Engineer: Which surface of the target, a bacterial DUF6881 domain-containing protein, does this nanobody cover?

Target: MSRRTYIMVDHVHCHGDMPVRICSELDENRYELRKVEVFRDGSIGYAYDDIEAGPTGLGKLPVPPLEEIAQDPYEIFFPKEITQEEFEQIWKEIVEGAR

Starting binder: EVQLVESGGGLVQPGGSLRLSCAASGFSNFSKSIIHWVRRAPGKGEELVARISLSRGYTYYADSVKGRFTISADISKNTAYLQMNSLRVEDTAVYYCARGSGIGFGILALRYFSHWGQGTLVTVSS

Modelled complex:
Amino acid sequence: MSRRTYIMVDHVHCHGDMPVRICSELDENRYELRKVEVFRDGSIGYAYDDIEAGPTGLGKLPVPPLEEIAQDPYEIFFPKEITQEEFEQIWKEIVEGAR
Amino acid sequence: EVQLVESGGGLVQPGGSLRLSCAASGFSNFSKSIIHWVRRAPGKGEELVARISLSRGYTYYADSVKGRFTISADISKNTAYLQMNSLRVEDTAVYYCARGSGIGFGILALRYFSHWGQGTLVTVSS
């Protein structure tokens, strides 16, 4: 079974149209498999396979290592690895709850 | 298949104008998209130029283009536009349109865009 990584990135900014929290499931090559975004105005987006809700889509490039994200010279990011269980709870509340 | 296709680039003299188009096809939710214009000048990294949130009405411009460039969209044609006025030599770049939620201007911005066009070259010279 392919190893998966689950991450959460908090982004500090004042723009209403940008996410303040991004939760991602990554494959072994760090490509996004599932993604949930919470936007500053309280709206949500999510993506998996070819399904997209709101403005959210799966990125086309691998997600950088968390330490590179944390050291961004232009943005204030707080990345962390989360457990699969934490990700699945978020997914259930946001994606399945939105149904 | 989802595609973004840029057009409208070319050679123009300083002070001139160009209008770029970004035609989207295959999108089921274009009206909810956030569309970005990104440019890559020779020997330089990527710069976010402008973005428009189609459902929320927000627009954003880099300081380097404020007052000169205008982003807009025609939802009925699945097309976004960048009107570029008062062009300068430093505006010379390949211009790309991209779709994504927009994670600011840092290392993550380009990596989180879900769809990219092939780019259109704008050259500003006398």
């Amino acid at each position: 079974m392919s190893r998966r990584t689950y991450i959460m990135v908090d982004h500090v900014h004042c723009h209403g149209d940008m996410p303040v929290r991004i939760c991602s499931e990554l494959d072994e090559n760090r490509y996004e498999l599932r993604k949930v975004e919470v936007f500053r105005d309280g709206s949500i987006g999510y993506a998996y396979d070819d399904i997209e809700a709101g403005p959210t889509g799966l990125g086309k490039l691998p997600v950088p290592p968390l330490e590179e994200i944390a050291q961004d010279p232009y943005e204030i990011f707080f990345p962390k690895e989360i457990t699969q269980e934490e990700f699945e709870q978020i997914w259930k509340e946001i994606v399945e709850g939105a149904r | 298949e989802v595609q973004l296709v840029e057009s409208g680039g070319g050679l123009v003299q300083p002070g001139g104008s160009l209008r770029l188009s970004c035609a989207a096809s295959g999108f089921s939710n274009f009206s909810k998209s956030i569309i970005h214009w990104v440019r890559r000048a020779p020997g330089k990294g990527e710069e976010l130029v402008a973005r428009i949130s189609l459902s929320r009405g927000y627009t954003y411009y880099a300081d380097s283009v404020k007052g000169r460039f205008t982003i807009s969209a025609d939802i009925s044609k699945n097309t976004a536009y960048l009107q570029m006025n008062s062009l300068r030599v430093e505006d010379t770049a390949v211009y790309y349109c991209a779709r994504g939620s927009g994670i600011g201007f840092g290392i993550l911005a380009l990596r989180y865009f879900s769809h990219w066009g092939q780019g259109t070259l704008v050259t500003v010279s006398s």

Analyst: Mostly loops and strands, where acidic D17, E37, D41 and E52 accompany hydrophobic I22, L61, P64 and F77. Numbering runs sequentially along each chain, with no antibody scheme. All structures and binding changes here are computed predictions, not laboratory measurements.

Engineer: Binder L108, in CDR3, rests against target P64, I69 and F77. Does L to K at position 108 give the target a stronger partner?

Analyst: No, a predicted equivalent. Lysine forms a salt bridge with target E68, perhaps offsetting the lost packing. The starting design remains the template, meaning the best so far, on which each variant is built.

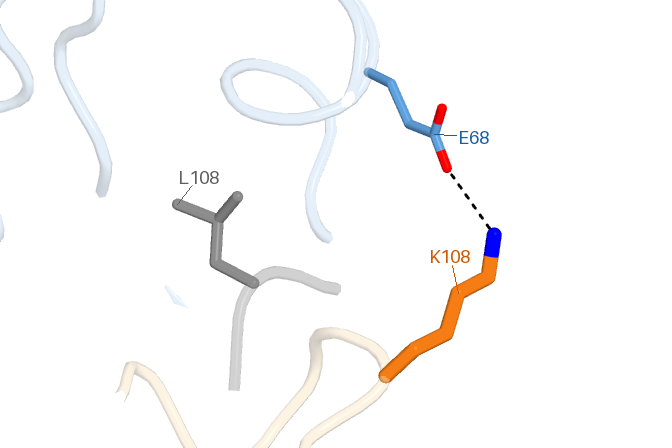
L to K at position 108 beside target E68, with the old side chain gray, the new orange and target residues blue. These views use one predicted model apiece and draw its polar contacts as dashes; the text follows the consensus of the predictions, so the two can differ.

Engineer: Binder I107 touches target D72 and hydrogen-bonds to it through the backbone, while R111 lies against target L61 and P64. What do I to P at position 107 and R to Y at position 111 do to affinity?

Analyst: They raise predicted affinity, and both enter the template. Proline meets target Y74, tyrosine keeps arginine's partners, and binder F105 gains target H15 and M18. A stiffer loop or aromatic packing could help, but their contributions can't be separated.

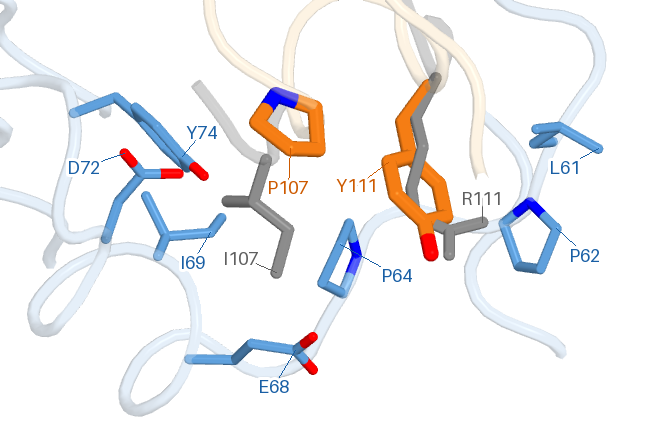
I to P at position 107 and R to Y at position 111, with target L61, P64, D72 and Y74.

Engineer: Binder I103, in CDR3, contacts target I22 and F77. Does S in its place, I to S at position 103, undermine the template?

Analyst: Yes, predicted binding suffers. The variant has no reliable pose, though a polar hydroxyl may suit those greasy neighbours poorly.

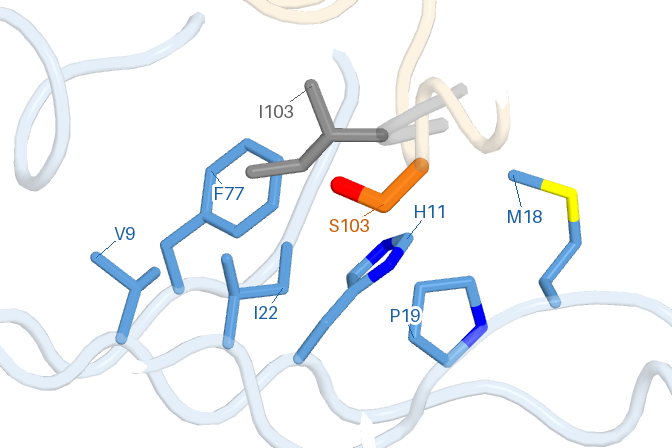
I to S at position 103, with target I22 and F77.

Engineer: In CDR2, S53 touches target D17, and Y58 covers target G16 and D17. Would S to N at position 53 with Y to D at position 58 bind weaker or stronger?

Analyst: Weaker, by prediction. Asparagine keeps its contact, but aspartate only grazes D17, and binder R56 loses its hydrogen bond to target S43. Repulsion between the acids is plausible, though either mutation could be responsible.

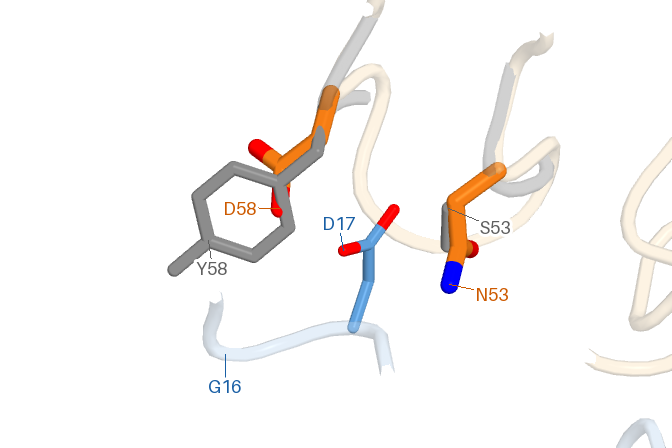
S to N at position 53 and Y to D at position 58, with target G16 and D17.

Engineer: Binder Y58 still covers that loop, and Y112 in CDR3 touches target I22. Is Y to L at position 58 with Y to M at position 112 predicted to be an improvement?

Analyst: No, roughly equal, so neither is kept. Leucine covers the same residues, and methionine reaches target I22 and K35. Other hydrophobic side chains can apparently stand in for these rings.

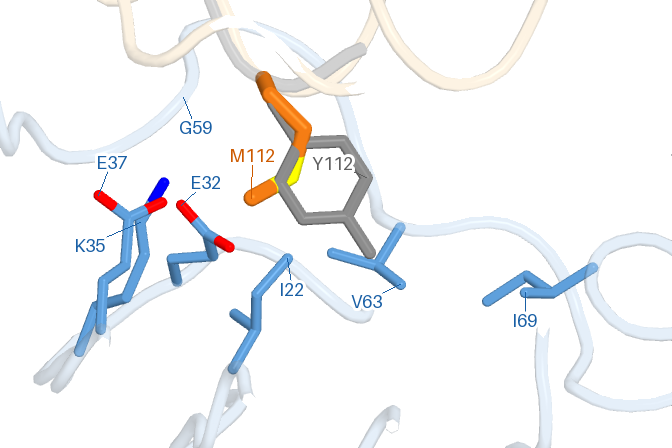
Y to M at position 112, with target I22, E32 and K35.

Engineer: Binder S114, in CDR3, sits against target G57. I'm worried S to D at position 114 might wreck binding. Should I be?

Analyst: Binding is predicted to worsen, yes. Aspartate keeps that contact and adds a backbone hydrogen bond to target K60, but lies near target E52, which probably repels it.

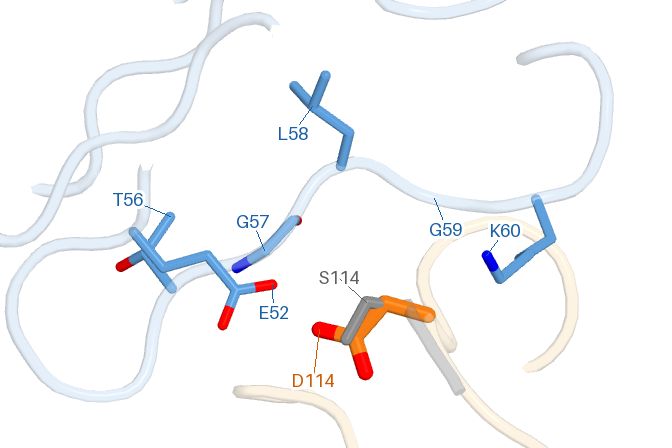
S to D at position 114, with target E52, G57 and K60.

Engineer: Binder G100, in CDR3, just brushes target P55. Does G to D at position 100 make a stronger partner?

Analyst: No, a far weaker one is predicted, with no dependable pose. There may be no room for a side chain, especially a charged one.

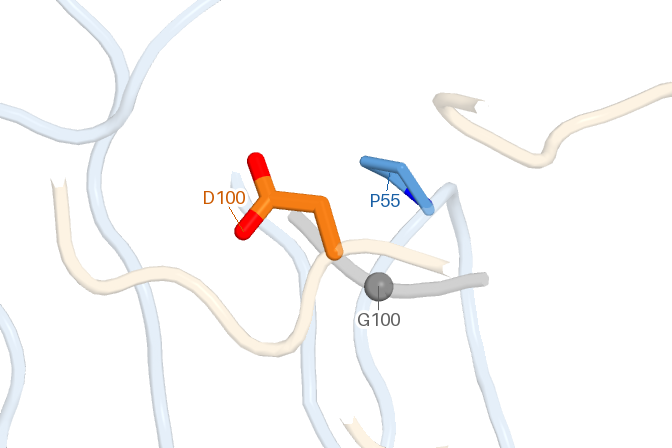
G to D at position 100, with target P55.

Engineer: Binder G106 lightly touches target Y74 and E75. What does G to I at position 106 do to affinity?

Analyst: It reduces predicted affinity. The pose is uncertain, so contacts can't explain why, but a branched residue might distort a turn that glycine allows.

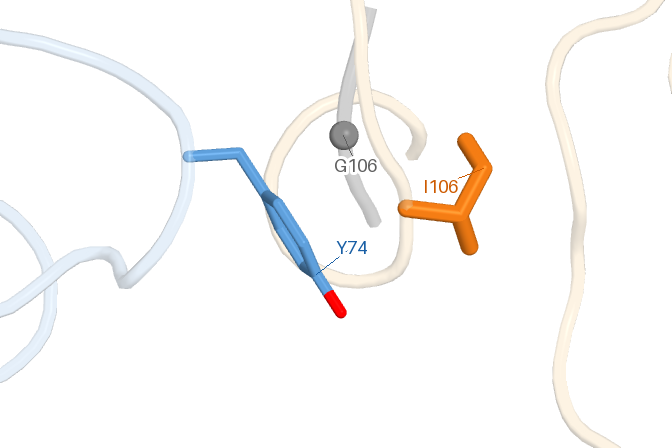
G to I at position 106, with target Y74.

Engineer: Binder R56, in CDR2, has a salt bridge to target D41 and a hydrogen bond to target S43. Does R to K at position 56 undermine that?

Analyst: No, it is predicted to build on it, and joins the template. Lysine keeps both interactions and also lies against target D17. The slimmer cation may fit better between the two acids.

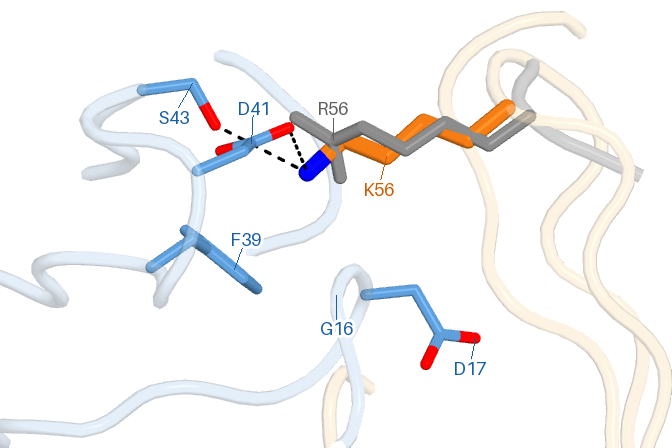
R to K at position 56, with target D17, D41 and S43.

Engineer: Binder S101, in CDR3, hydrogen-bonds to target E37 and nestles against P19 and F39. Would S to Y at position 101 bind weaker or stronger?

Analyst: Much weaker, the prediction says, and no trustworthy pose emerges. Tyrosine is probably too large to put its hydroxyl where serine's sits.

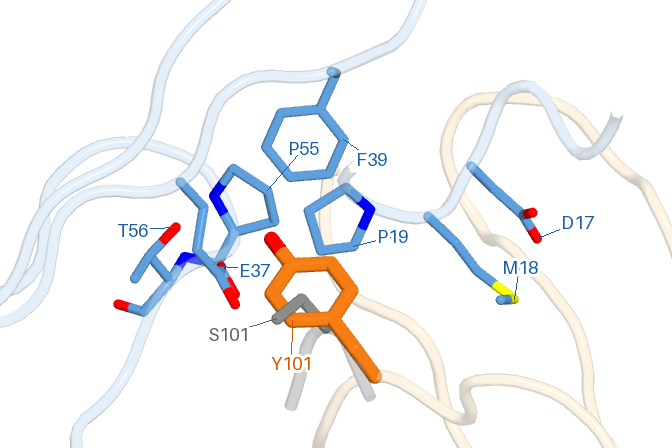
S to Y at position 101, with target P19, E37 and F39.

Engineer: Binder F113, in CDR3, shares a backbone-to-backbone hydrogen bond with target K60. Is F to M at position 113 predicted to be an improvement?

Analyst: No, about equal, so the template stands. The bond survives, presumably because it depends little on the side chain.

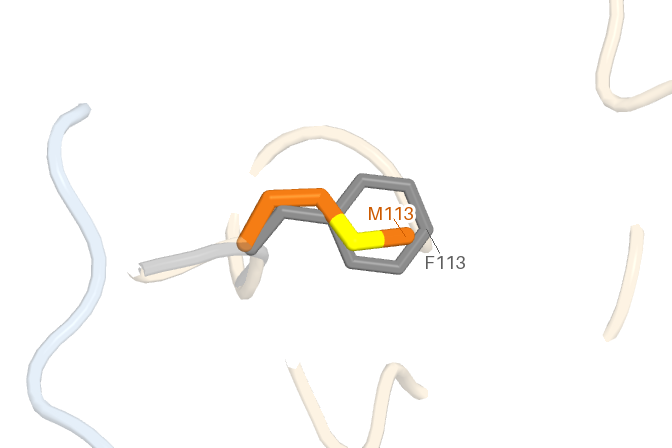
F to M at position 113, with no target residue near enough to draw.

Engineer: Binder I103 contacts target I22 and F77, and Y111 contacts target L61 and P64. Should I worry about I to D at position 103 with Y to W at position 111?

Analyst: Yes, binding is predicted to worsen sharply. Aspartate touches target M18 and approaches the like-charged E75, while tryptophan lies on target V63, P64 and I69. Repulsion is a likely cause, but tryptophan may contribute.

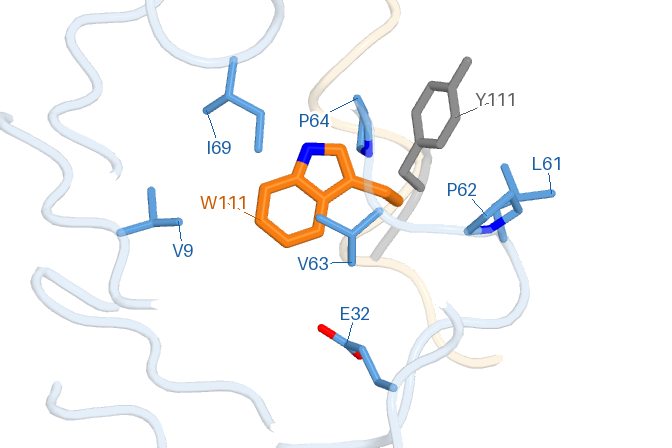
Y to W at position 111, with target L61, V63, P64 and I69.

Engineer: Binder R51, in CDR2, holds target D17 by a salt bridge and a hydrogen bond to its backbone. Does R to K at position 51 make a stronger partner?

Analyst: No, a weaker one is expected. Only the salt bridge remains. Unlike position 56, this site seems to need arginine's branched head to make both interactions.

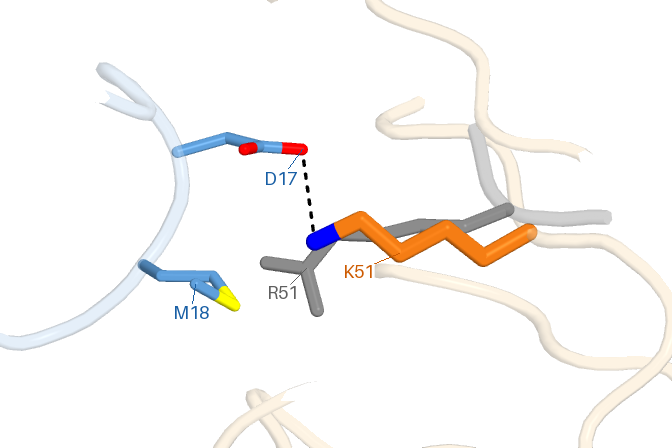
R to K at position 51, with target D17 and M18.

Engineer: In CDR1, N29 skims target E52 and G54. In CDR3, F105 leans on target H15 and M18, its backbone bonding to target E75. What do N to F at position 29 and F to L at position 105 do to affinity?

Analyst: They greatly reduce predicted affinity. Binder F29 finds no stable partner, and L105 keeps only the backbone bond. Binder K32 gains contacts, but I34 loses target P55 and R51 releases target D17. That suggests a shifted interface, which can't be assigned to either mutation alone.

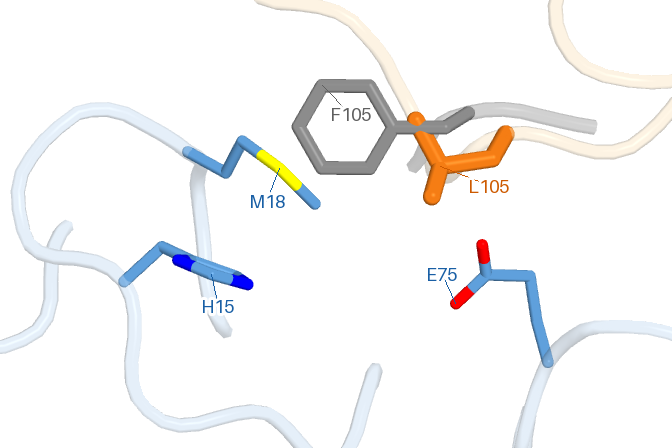
F to L at position 105, with target H15, M18 and E75.

Engineer: Given those same F105 contacts, does F to Y at position 105 undermine the template?

Analyst: Yes, modelled binding weakens. The backbone bond persists, but packing against target H15 and M18 goes, as does binder R51's bond to the target D17 backbone. The added hydroxyl may displace the ring.

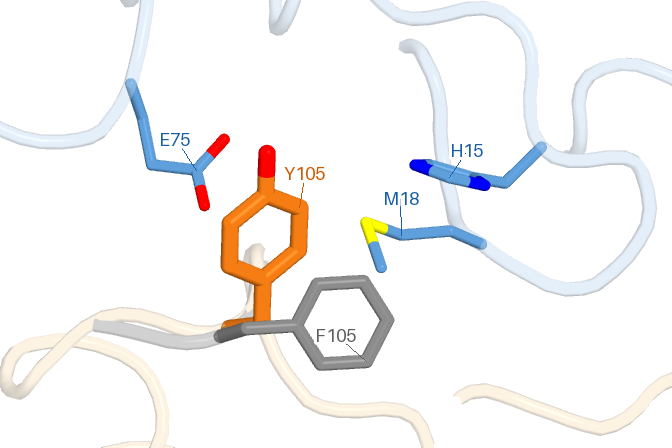
F to Y at position 105, with target H15, M18 and E75.

Engineer: Binder S53 sits against target D17. Would S to K at position 53 bind weaker or stronger?

Analyst: Far weaker, by prediction, with no reliable pose. Despite the nearby acid, lysine may simply be too long for the space.

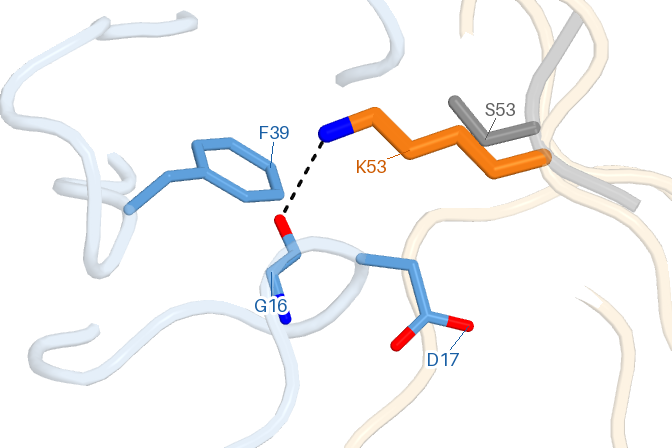
S to K at position 53, with target G16, D17 and F39.

Engineer: Binder I103 rests on target I22 and F77. Is I to G at position 103 predicted to be an improvement?

Analyst: Yes, a large one, and it becomes the template. Glycine only skims target H11, I22, E75 and F77. Binder R51, Y60 and S101 gain packing on target M18, D17 and P55 respectively, while a few contacts go, including binder F105's with target H15. Since serine fares worse here, shrinking alone seems insufficient; glycine's backbone freedom may let the loop settle.

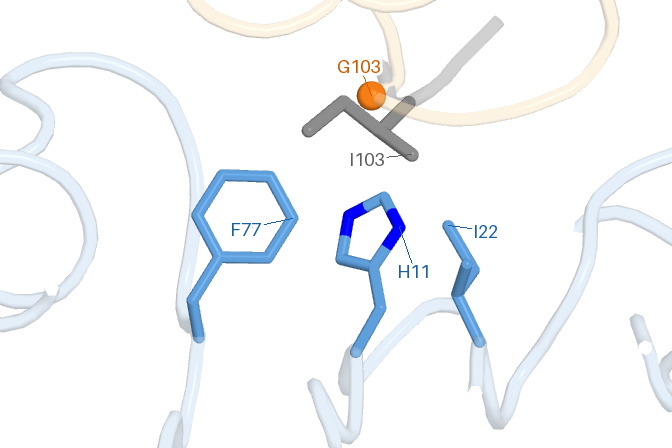
I to G at position 103, with target H11, I22 and F77.

Engineer: Which design ranks highest overall?

Analyst: That one, predicted to bind far better than the start. It carries K56, G103, P107 and Y111: EVQLVESGGGLVQPGGSLRLSCAASGFSNFSKSIIHWVRRAPGKGEELVARISLSKGYTYYADSVKGRFTISADISKNTAYLQMNSLRVEDTAVYYCARGSGGGFGPLALYYFSHWGQGTLVTVSS

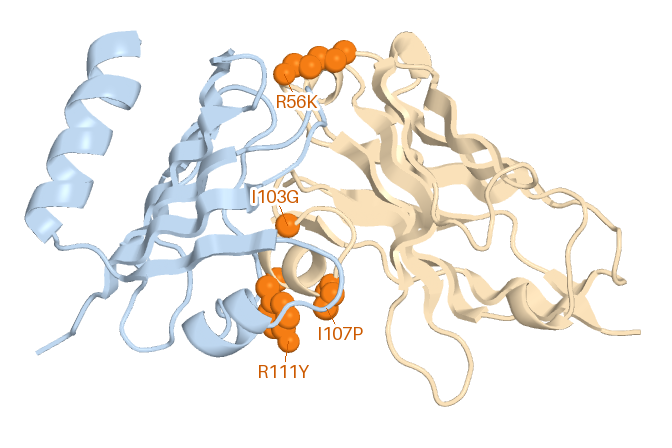
The final complex, with the target pale blue, the binder pale orange and side chains that differ from the start as orange spheres.

Engineer: What does this target want from a binder?

Analyst: The predictions favor meeting its acids with well-fitted cations: binder R51 for target D17, K56 for target D41, and R99, which goes unvaried, for target E52. They favor small serines at binder positions 53 and 101, and glycines at 100, 103 and 106. Hydrophobic cover comes from binder Y58, L108 and Y112, which tolerate some substitution, and from P107 and Y111, favored as a pair. Binder positions 105 and 113 supply backbone hydrogen bonds, with phenylalanine preferred at 105. The predictions argue against bulk at 53, 101 and 106, serine at 103, and aspartate at 100 or near the target's own acids.